A binder to a small helical protein faces a problem of chemical matching: it must cover apolar side chains without stranding the charges and backbone groups among them, all of which are otherwise satisfied by water. Here the target was the HTH-type transcriptional regulator immR from Oscillospiraceae, possibly a single domain of it, and the binder was a 76-residue minibinder. Nothing was assayed; the structures were modelled, and every outcome reflects a computed assessment of the interface.

Target sequence: MFDFGNHLRMLREKHGISQDELGRQVGRVGSVISNYENNLKVPTLDVLITMANIYGVSLDYLVGFDKKDQIFLNDLTDGQRELVHRLIKELKQSTRPKGGGLSKDQQEIINLVMKEFSK

Starting binder: MINFNDKEEIPPVDVYRDALIYYLIARRIKKKGKKLTEEDREVGRYLIRQLEKILKKNGYDEAYEEILQLIKKLLQ

Modelled complex:
């Protein structure tokens, strides 16, 4: 699982500035920066763009989309992507019997997804 | 990354990050002149519901409201 707050902290520490200094540069107090880094609050897009400019990185890299520590849909094999889309479709089409439980189709898709990702 | 773990609530930070990543991908697709697939739009609607749930449960938050409105605008 990607730890967004820790990623932001590591980038700040790599860049060599304090939470207070980053706060001044993005228009926030240092305690708000600490809250971002501890996953207690999330930055607005404006703050994220400013951070990306300060660090000289893309916004994609700042949010972890650039594949340093995570699997994204674009990084999945075609087979894995298809399984994800089928799972989404089944969950969205949930006409679950009253009382709950997974349909045979839903259980089969979940089993296929778990098998594919357990390598 | 889309998280399909449906037993427990997904942490709000993870929902926010997934929504932000979704928005960036979908915006890039539309910038290239391509249309979102129906599956792509369904993912967006799912994220909208999760963001609305977070805002209802935890109250107003500028960042969650911002990404919610961006995705809504993207999907019309």
């Amino acid at each position: 699982m990607f730890d967004f707050g820790n990623h932001l902290r590591m980038l700040r520490e790599k860049h060599g500035i304090s939470q207070d200094e980053l706060g001044r540069q993005v228009g926030r107090v240092g305690s708000v920066i600490s809250n971002y880094e501890n996953n207690l609050k999330v930055p607005t897009l404006d703050v994220l763009i400013t951070m990306a400019n300060i660090y000289g990185v893309s916004l994609d890299y700042l949010v972890g989309f650039d594949k340093k520590d995570q699997i994204f849909l674009n990084d999945l094999t075609d087979g894995q992507r298809e399984l994800v889309h089928r799972l989404i479709k089944e969950l969205k089409q949930s006409t679950r019997p009253k009382g709950g439980g997974l349909s045979k189709d839903q259980q089969e898709i979940i089993n296929l997804v778990m098998k594919e990702f357990s390598k | 990354m889309i998280n399909f773990n449906d037993k427990e609530e997904i942490p709000p930070v993870d929902v926010y990050r997934d929504a932000l990543i979704y928005y960036l991908i979908a915006r890039r697709i539309k910038k290239k002149g391509k249309k979102l697939t129906e599956e792509d739009r369904e993912v967006g609607r799912y994220l909208i519901r999760q963001l609305e749930k977070i805002l209802k449960k935890n109250g107003y938050d500028e960042a969650y409201e911002e990404i919610l409105q961006l995705i809504k605008k993207l999907l019309q």

Each mutant was built from, and compared with, the template, meaning the best design up to that point. All substitutions were in the binder. The starting design could not be placed reliably on the target, so its residues had no assignable contacts.

## Mutant 1

M1G+E66F trimmed the binder's first residue and made an acidic position in helix 3 aromatic. Neither original residue had a known partner. The predicted effect was negative. The mutant also lacked a dependable pose, so contacts offered no explanation.

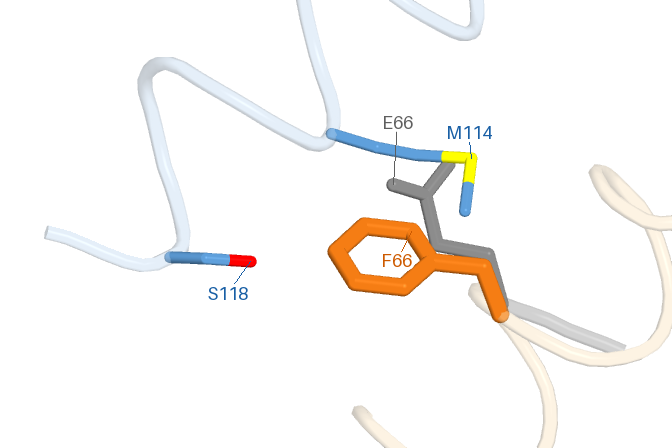
E66F near target M114 and S118, with the old binder laid onto the new pose; in close-ups the old side chain is gray, the new one orange and target residues blue. Throughout, dashed lines are the polar contacts of just the one model drawn; only those that persist from model to model count as bonds in the text.

## Mutant 2

R17E+L20Q reversed a charge and replaced a leucine with a polar amide, both in helix 1. The pair was predicted to diminish binding. Placement stayed uncertain, though the loss of apolar surface on this helix may have contributed.

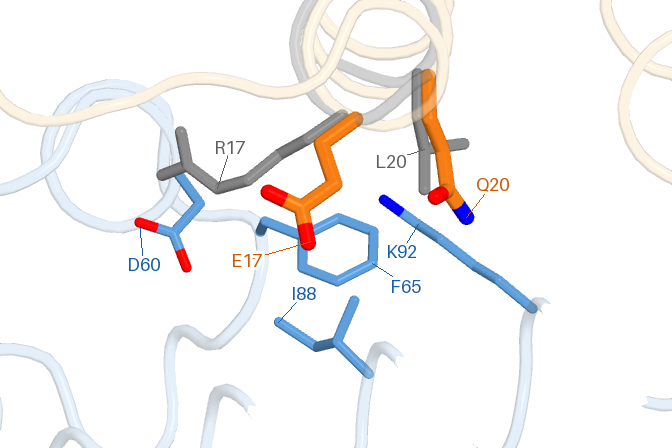
R17E+L20Q with target D60, F65, I88 and K92, the old binder laid onto the new pose.

## Mutant 3

R28F+E66K exchanged an arginine in helix 1 for an aromatic ring and reversed the charge at position 66 in helix 3. This was expected to hurt. With no settled binding mode, the two changes could not be told apart.

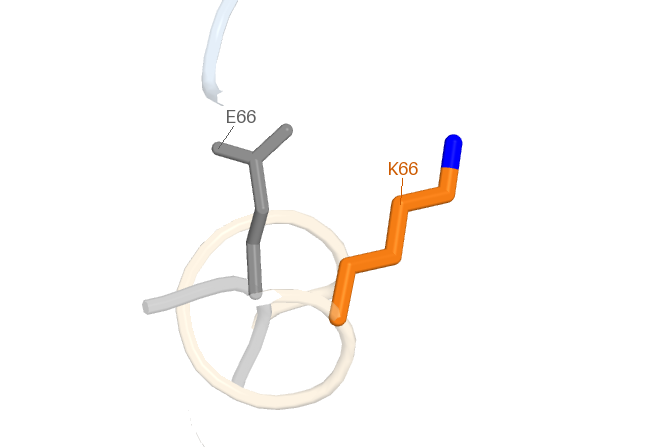
E66K, the old binder laid onto the new pose, with no target residue near enough to draw.

## Mutant 4

L24Y+E39F put aromatic side chains in place of a helix 1 leucine and a helix 2 glutamate. The mutant was predicted to destabilize the complex. The added rings produced no trustworthy pose, and the cause remained unclear.

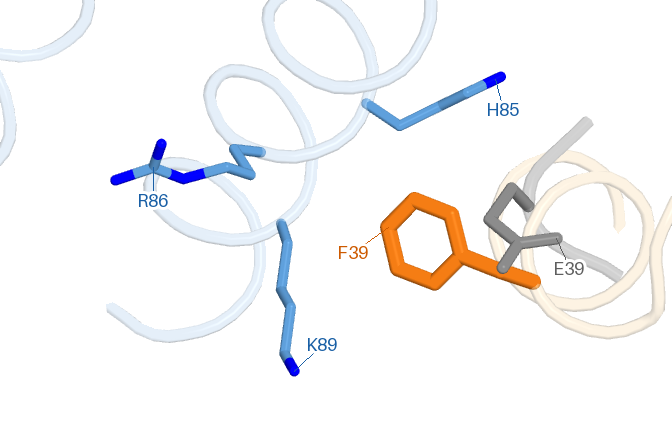
E39F with target H85, R86 and K89.

## Mutant 5

V13A+A63L shrank a side chain in helix 1 and enlarged one in helix 3. Its predicted effect was negative. Either lost packing or new crowding could have been responsible, but the model was too uncertain to say.

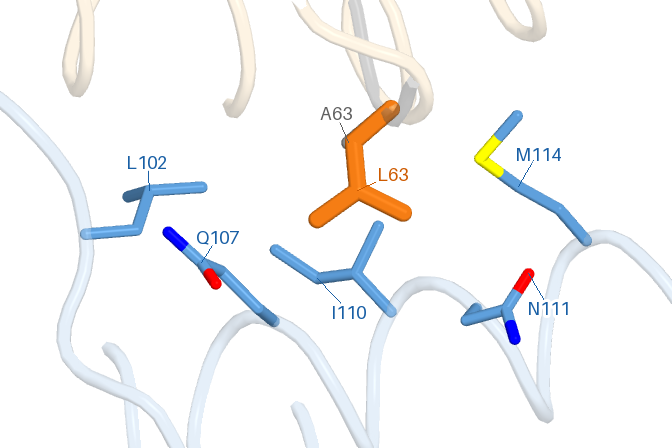
A63L with target L102, Q107, I110, N111 and M114, the old binder laid onto the new pose.

## Mutant 6

Y64L+L70I replaced a tyrosine and a leucine in helix 3 with aliphatic residues. Predicted binding was essentially unchanged, and the template was kept. Both positions remained hydrophobic, which may explain the tolerance, although the binder still had no defined position.

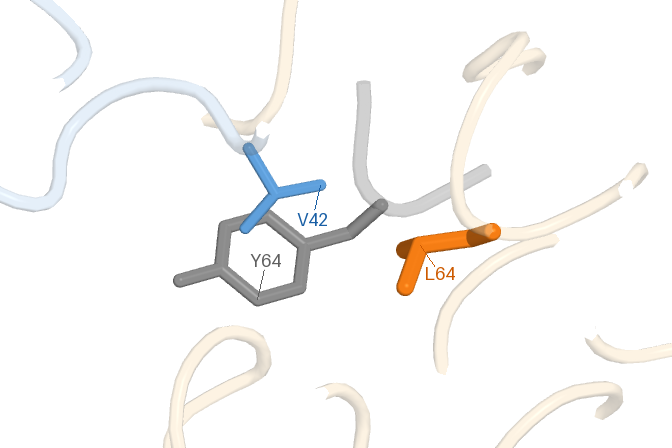
Y64L beside target V42.

## Mutant 7

I25V+Y64R shortened a helix 1 side chain and introduced a positive charge in helix 3. Together they were expected to hurt binding. No reliable contacts emerged; arginine may have suited position 64 less well than leucine, but I25V confounded the comparison.

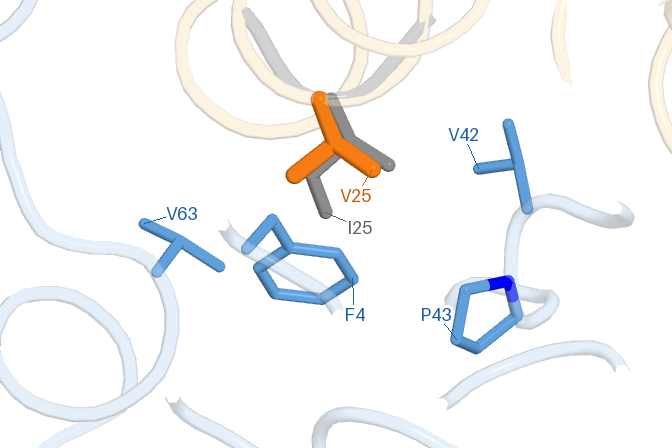
I25V with target F4, V42, P43 and V63, the old binder laid onto the new pose.

## Mutant 8

V13L+Y16H enlarged a valine and swapped a tyrosine for the smaller, more polar histidine, a turn apart in helix 1. The combination was predicted to diminish binding. Its pose was unresolved, leaving the reason open.

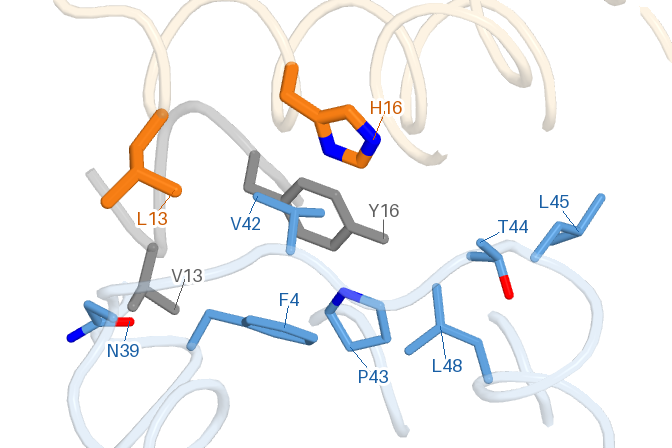
V13L+Y16H with target F4, N39, V42, P43, T44, L45 and L48.

## Mutant 9

I21L+E62L moved a side-chain branch in helix 1 and removed a carboxylate from helix 3. The effect was predicted to be negative. Losing the charge was the larger chemical change, but no firm contacts tied the result to it.

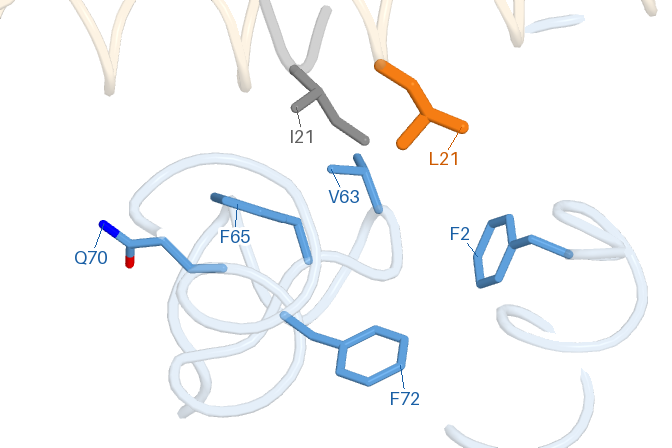
I21L with target F2, V63, F65, Q70 and F72.

## Mutant 10

R17S+R49N replaced arginines in helices 1 and 2 with short, neutral polar residues. These substitutions were predicted to destabilize the complex. The binder could not be located with confidence, so the loss went unexplained.

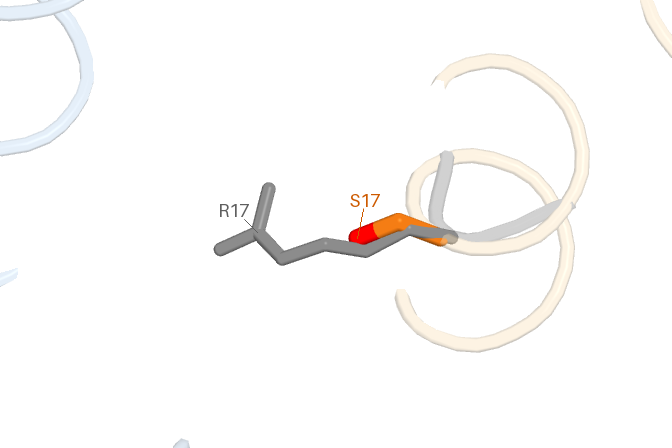
R17S, the old binder laid onto the new pose, with no target residue within drawing range.

## Mutant 11

E66N+L70M neutralized a glutamate and exchanged a leucine for the more flexible methionine, both in helix 3. This was expected to hurt, and the pose remained doubtful. Phenylalanine, lysine and asparagine at position 66 had all accompanied losses, hinting that the glutamate was useful, though none was tested alone.

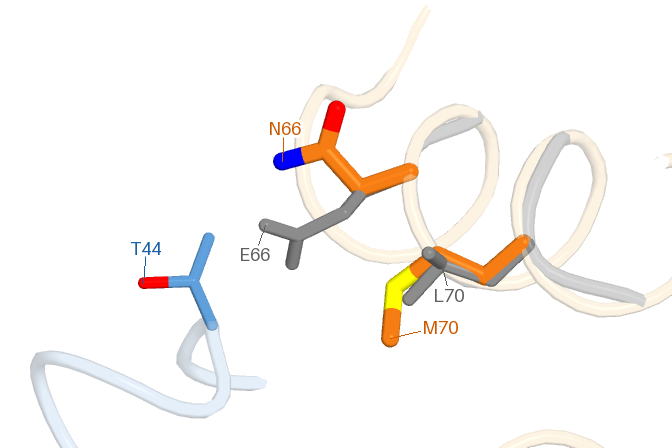
E66N+L70M with target T44, the old binder laid onto the new pose.

## Mutant 12

F4I+A63G altered the binder's N-terminal loop and removed a methyl group from helix 3; neither old residue had a defined contact. The pair was predicted to boost binding greatly and became the template. A credible pose now appeared, in which binder G63 grazed target V42, P43 and T44 while binder I4 made no lasting contact. Glycine plausibly let helix 3 lie closer to this target loop, consistent with the loss seen when leucine occupied that position, although A63G was not isolated.

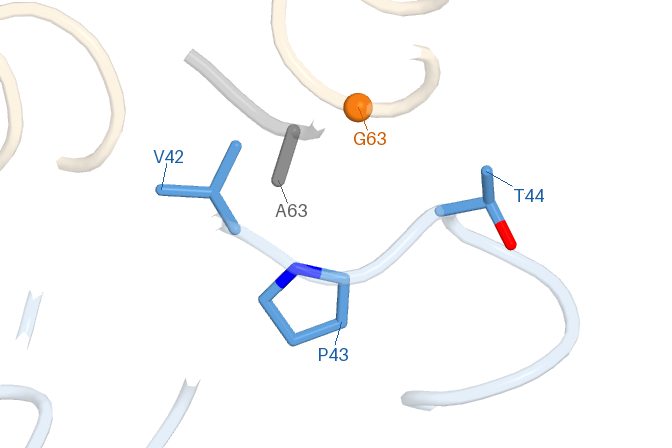
A63G with target V42, P43 and T44.

## Mutant 13

E8Y+E42D changed glutamates in the binder's N-terminal loop and helix 2, neither in regular contact with the target. The predicted effect was neutral, and the template stood. The new residues also lacked steady contacts. The pose shifted, however: binder D61 gained a hydrogen bond to the backbone of target V42, while binder L20 lost its packing on target V63, changes that may have cancelled.

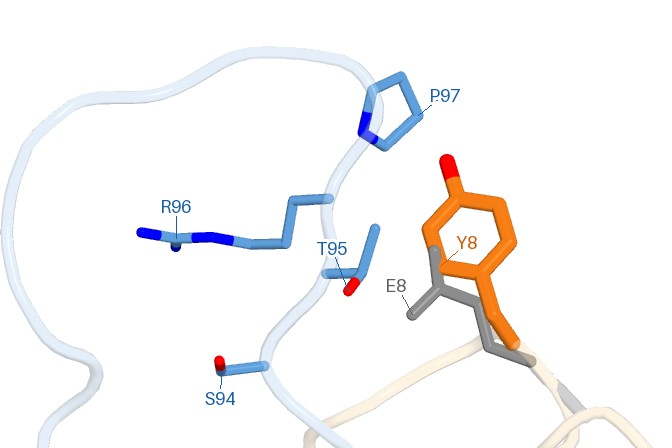
E8Y with target S94, T95, R96 and P97.

## Mutant 14

I21K+I29V changed two isoleucines in helix 1. Binder I21 had packed against target F65, whereas I29 had no consistent partner. The mutant was predicted to stabilize the complex and was carried forward. In an adjusted pose, K21 still lay against target F65 and also reached target D69, forming a salt bridge; V29 stayed uninvolved. Lysine likely suited this boundary because its methylene chain could cover the ring while its amine met the carboxylate.

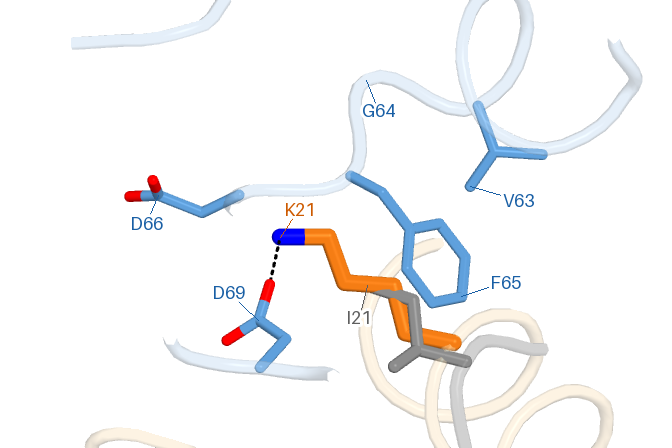
I21K with target V63, G64, F65, D66 and D69.

## Mutant 15

L20K+V29I placed a lysine in helix 1 and restored isoleucine at position 29. Binder L20 had rested on target L48 and V63, while V29 had no stable contact. The predicted effect was strongly negative. The binder moved, K20 kept target L48 but lost V63, and I29 found no partner. A charge on this apolar patch was the likely cause, in keeping with the earlier loss when glutamine stood at position 20.

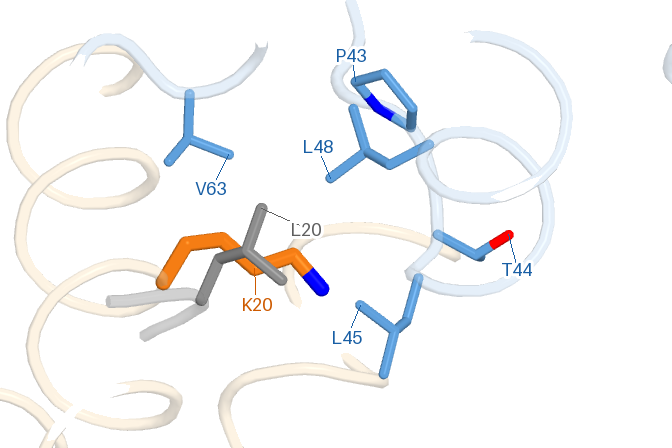
L20K with target P43, T44, L45, L48 and V63.

## Mutant 16

Y16R+K21M altered two interface residues in helix 1. Binder Y16 had packed against target F4, V42 and P43 and hydrogen-bonded to the P43 backbone; K21 had covered target F65 and paired with D69. The mutant was predicted to diminish binding sharply, and it no longer had a reliable pose. Arginine probably could not reproduce the ring's packing, and methionine could form no salt bridge, but their shares were not separable.

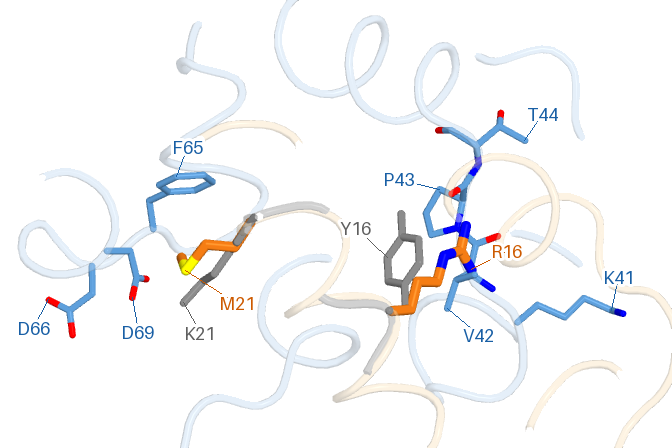
Y16R+K21M with target K41, V42, P43, T44, F65, D66 and D69, the mutant laid onto the template's pose.

## Mutant 17

K21R+E62L kept a positive charge in helix 1 and removed a negative one from helix 3. Binder K21 had engaged target F65 and D69, and binder E62 had formed a salt bridge with target R28 while touching T44. The pair was expected to hurt severely. The defined pose was lost. Removal of the bridge to target R28 was a plausible cause, since E62L had also featured in an earlier loss, though the bulkier arginine may have fitted poorly too.

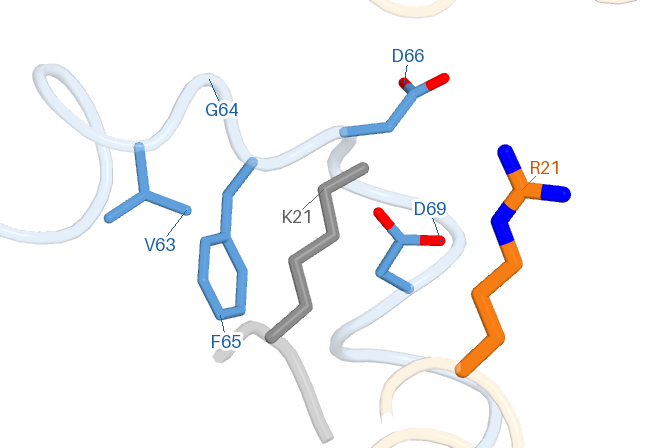
K21R with target V63, G64, F65, D66 and D69, the mutant laid onto the template's pose.

## Mutant 18

D61E+L70F lengthened an acidic loop residue and enlarged a helix 3 leucine. Binder D61 had only brushed target L40, K41 and V42, and L70 had no persistent contact. Little change in binding was predicted, so the template was retained. In a shifted pose, E61 packed against target K41, F70 reached target L45, and binder D40 formed a salt bridge with target R81. These extra contacts did not explain the flat result.

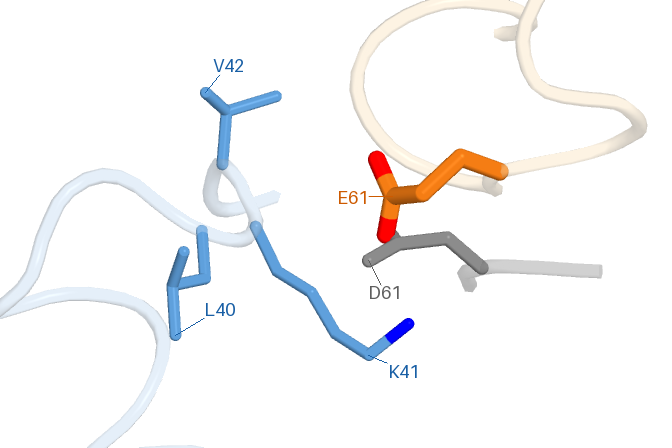
D61E with target L40, K41 and V42.

## Mutant 19

I4F+R17I restored the loop phenylalanine and replaced a helix 1 arginine with isoleucine. Binder I4 had no steady partner; R17 had packed against target F2, F4 and V63 and hydrogen-bonded to the backbone of V63 and G64. The predicted effect was positive, and the mutant became the template. The pose shifted: I17 packed against target F2 and F4, binder K21 gained a hydrogen bond to the backbone of target G64, and binder F4 made no regular contact. A compact apolar residue probably suited the two target rings, in line with the losses that accompanied glutamate and serine here. Reversal of F4I also pointed to A63G as the likelier source of the earlier large gain.

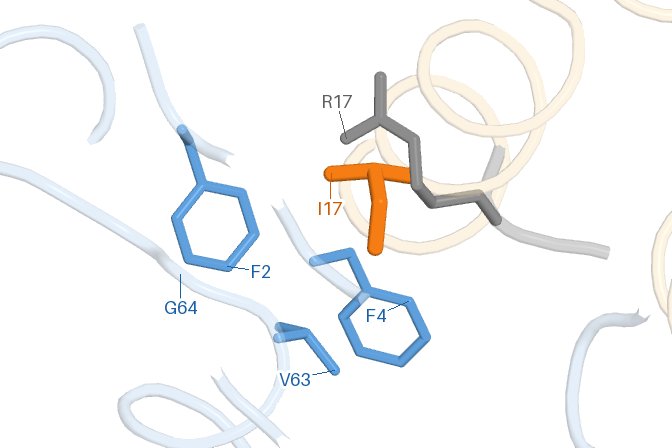
R17I with target F2, F4, V63 and G64.

## The resulting design

The best design overall was mutant 19, which differed from the start by R17I+I21K+I29V+A63G. Its interface was modelled with confidence, and it was predicted to bind far better than the starting design.

Final binder: MINFNDKEEIPPVDVYIDALKYYLIARRVKKKGKKLTEEDREVGRYLIRQLEKILKKNGYDEGYEEILQLIKKLLQ

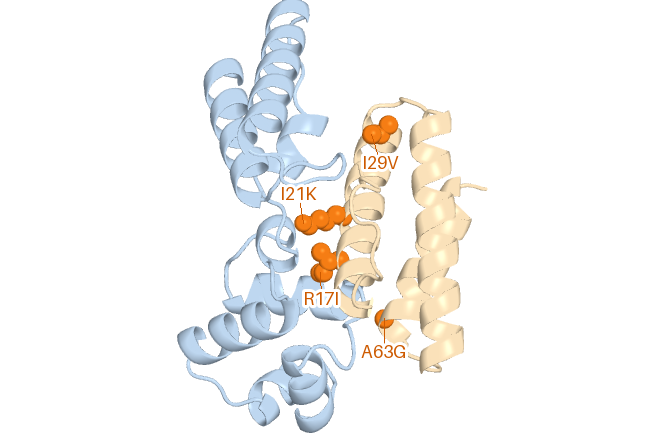
The final complex, with the target in pale blue, the binder in pale orange and side chains that differ from the start as orange spheres.

## What the target wanted

The predictions favored an apolar face on binder helix 1. Binder V13 and I17 lay against target F4, with I17 also covering F2; L20 met target L48 and V63, L24 met L59 and F65, and I25 also rested on F65. Binder position 16 appeared to need tyrosine, which combined packing on target F4, V42 and P43 with a hydrogen bond to the P43 backbone.

Around this core they favored complementary charges: binder K21 with target D69, binder R28 with target D60, and binder E62 with target R28. Along the target loop from V42 to T44, they favored glycine at binder position 63 and a hydrophobic residue at 64, where tyrosine packed against V42. Binder D61 and E66 hydrogen-bonded to the backbone of target V42 and L45, respectively, although E66 sat near the like charge of target D46.

Because substitutions came in pairs, the cautions were inferences. The predictions disfavored polar or charged residues at binder position 20, short polar or acidic ones at 17, bulk at 63, and replacement of Y16, K21, E62 or E66. Added contacts at the margins, as with E61 and F70, brought no predicted benefit.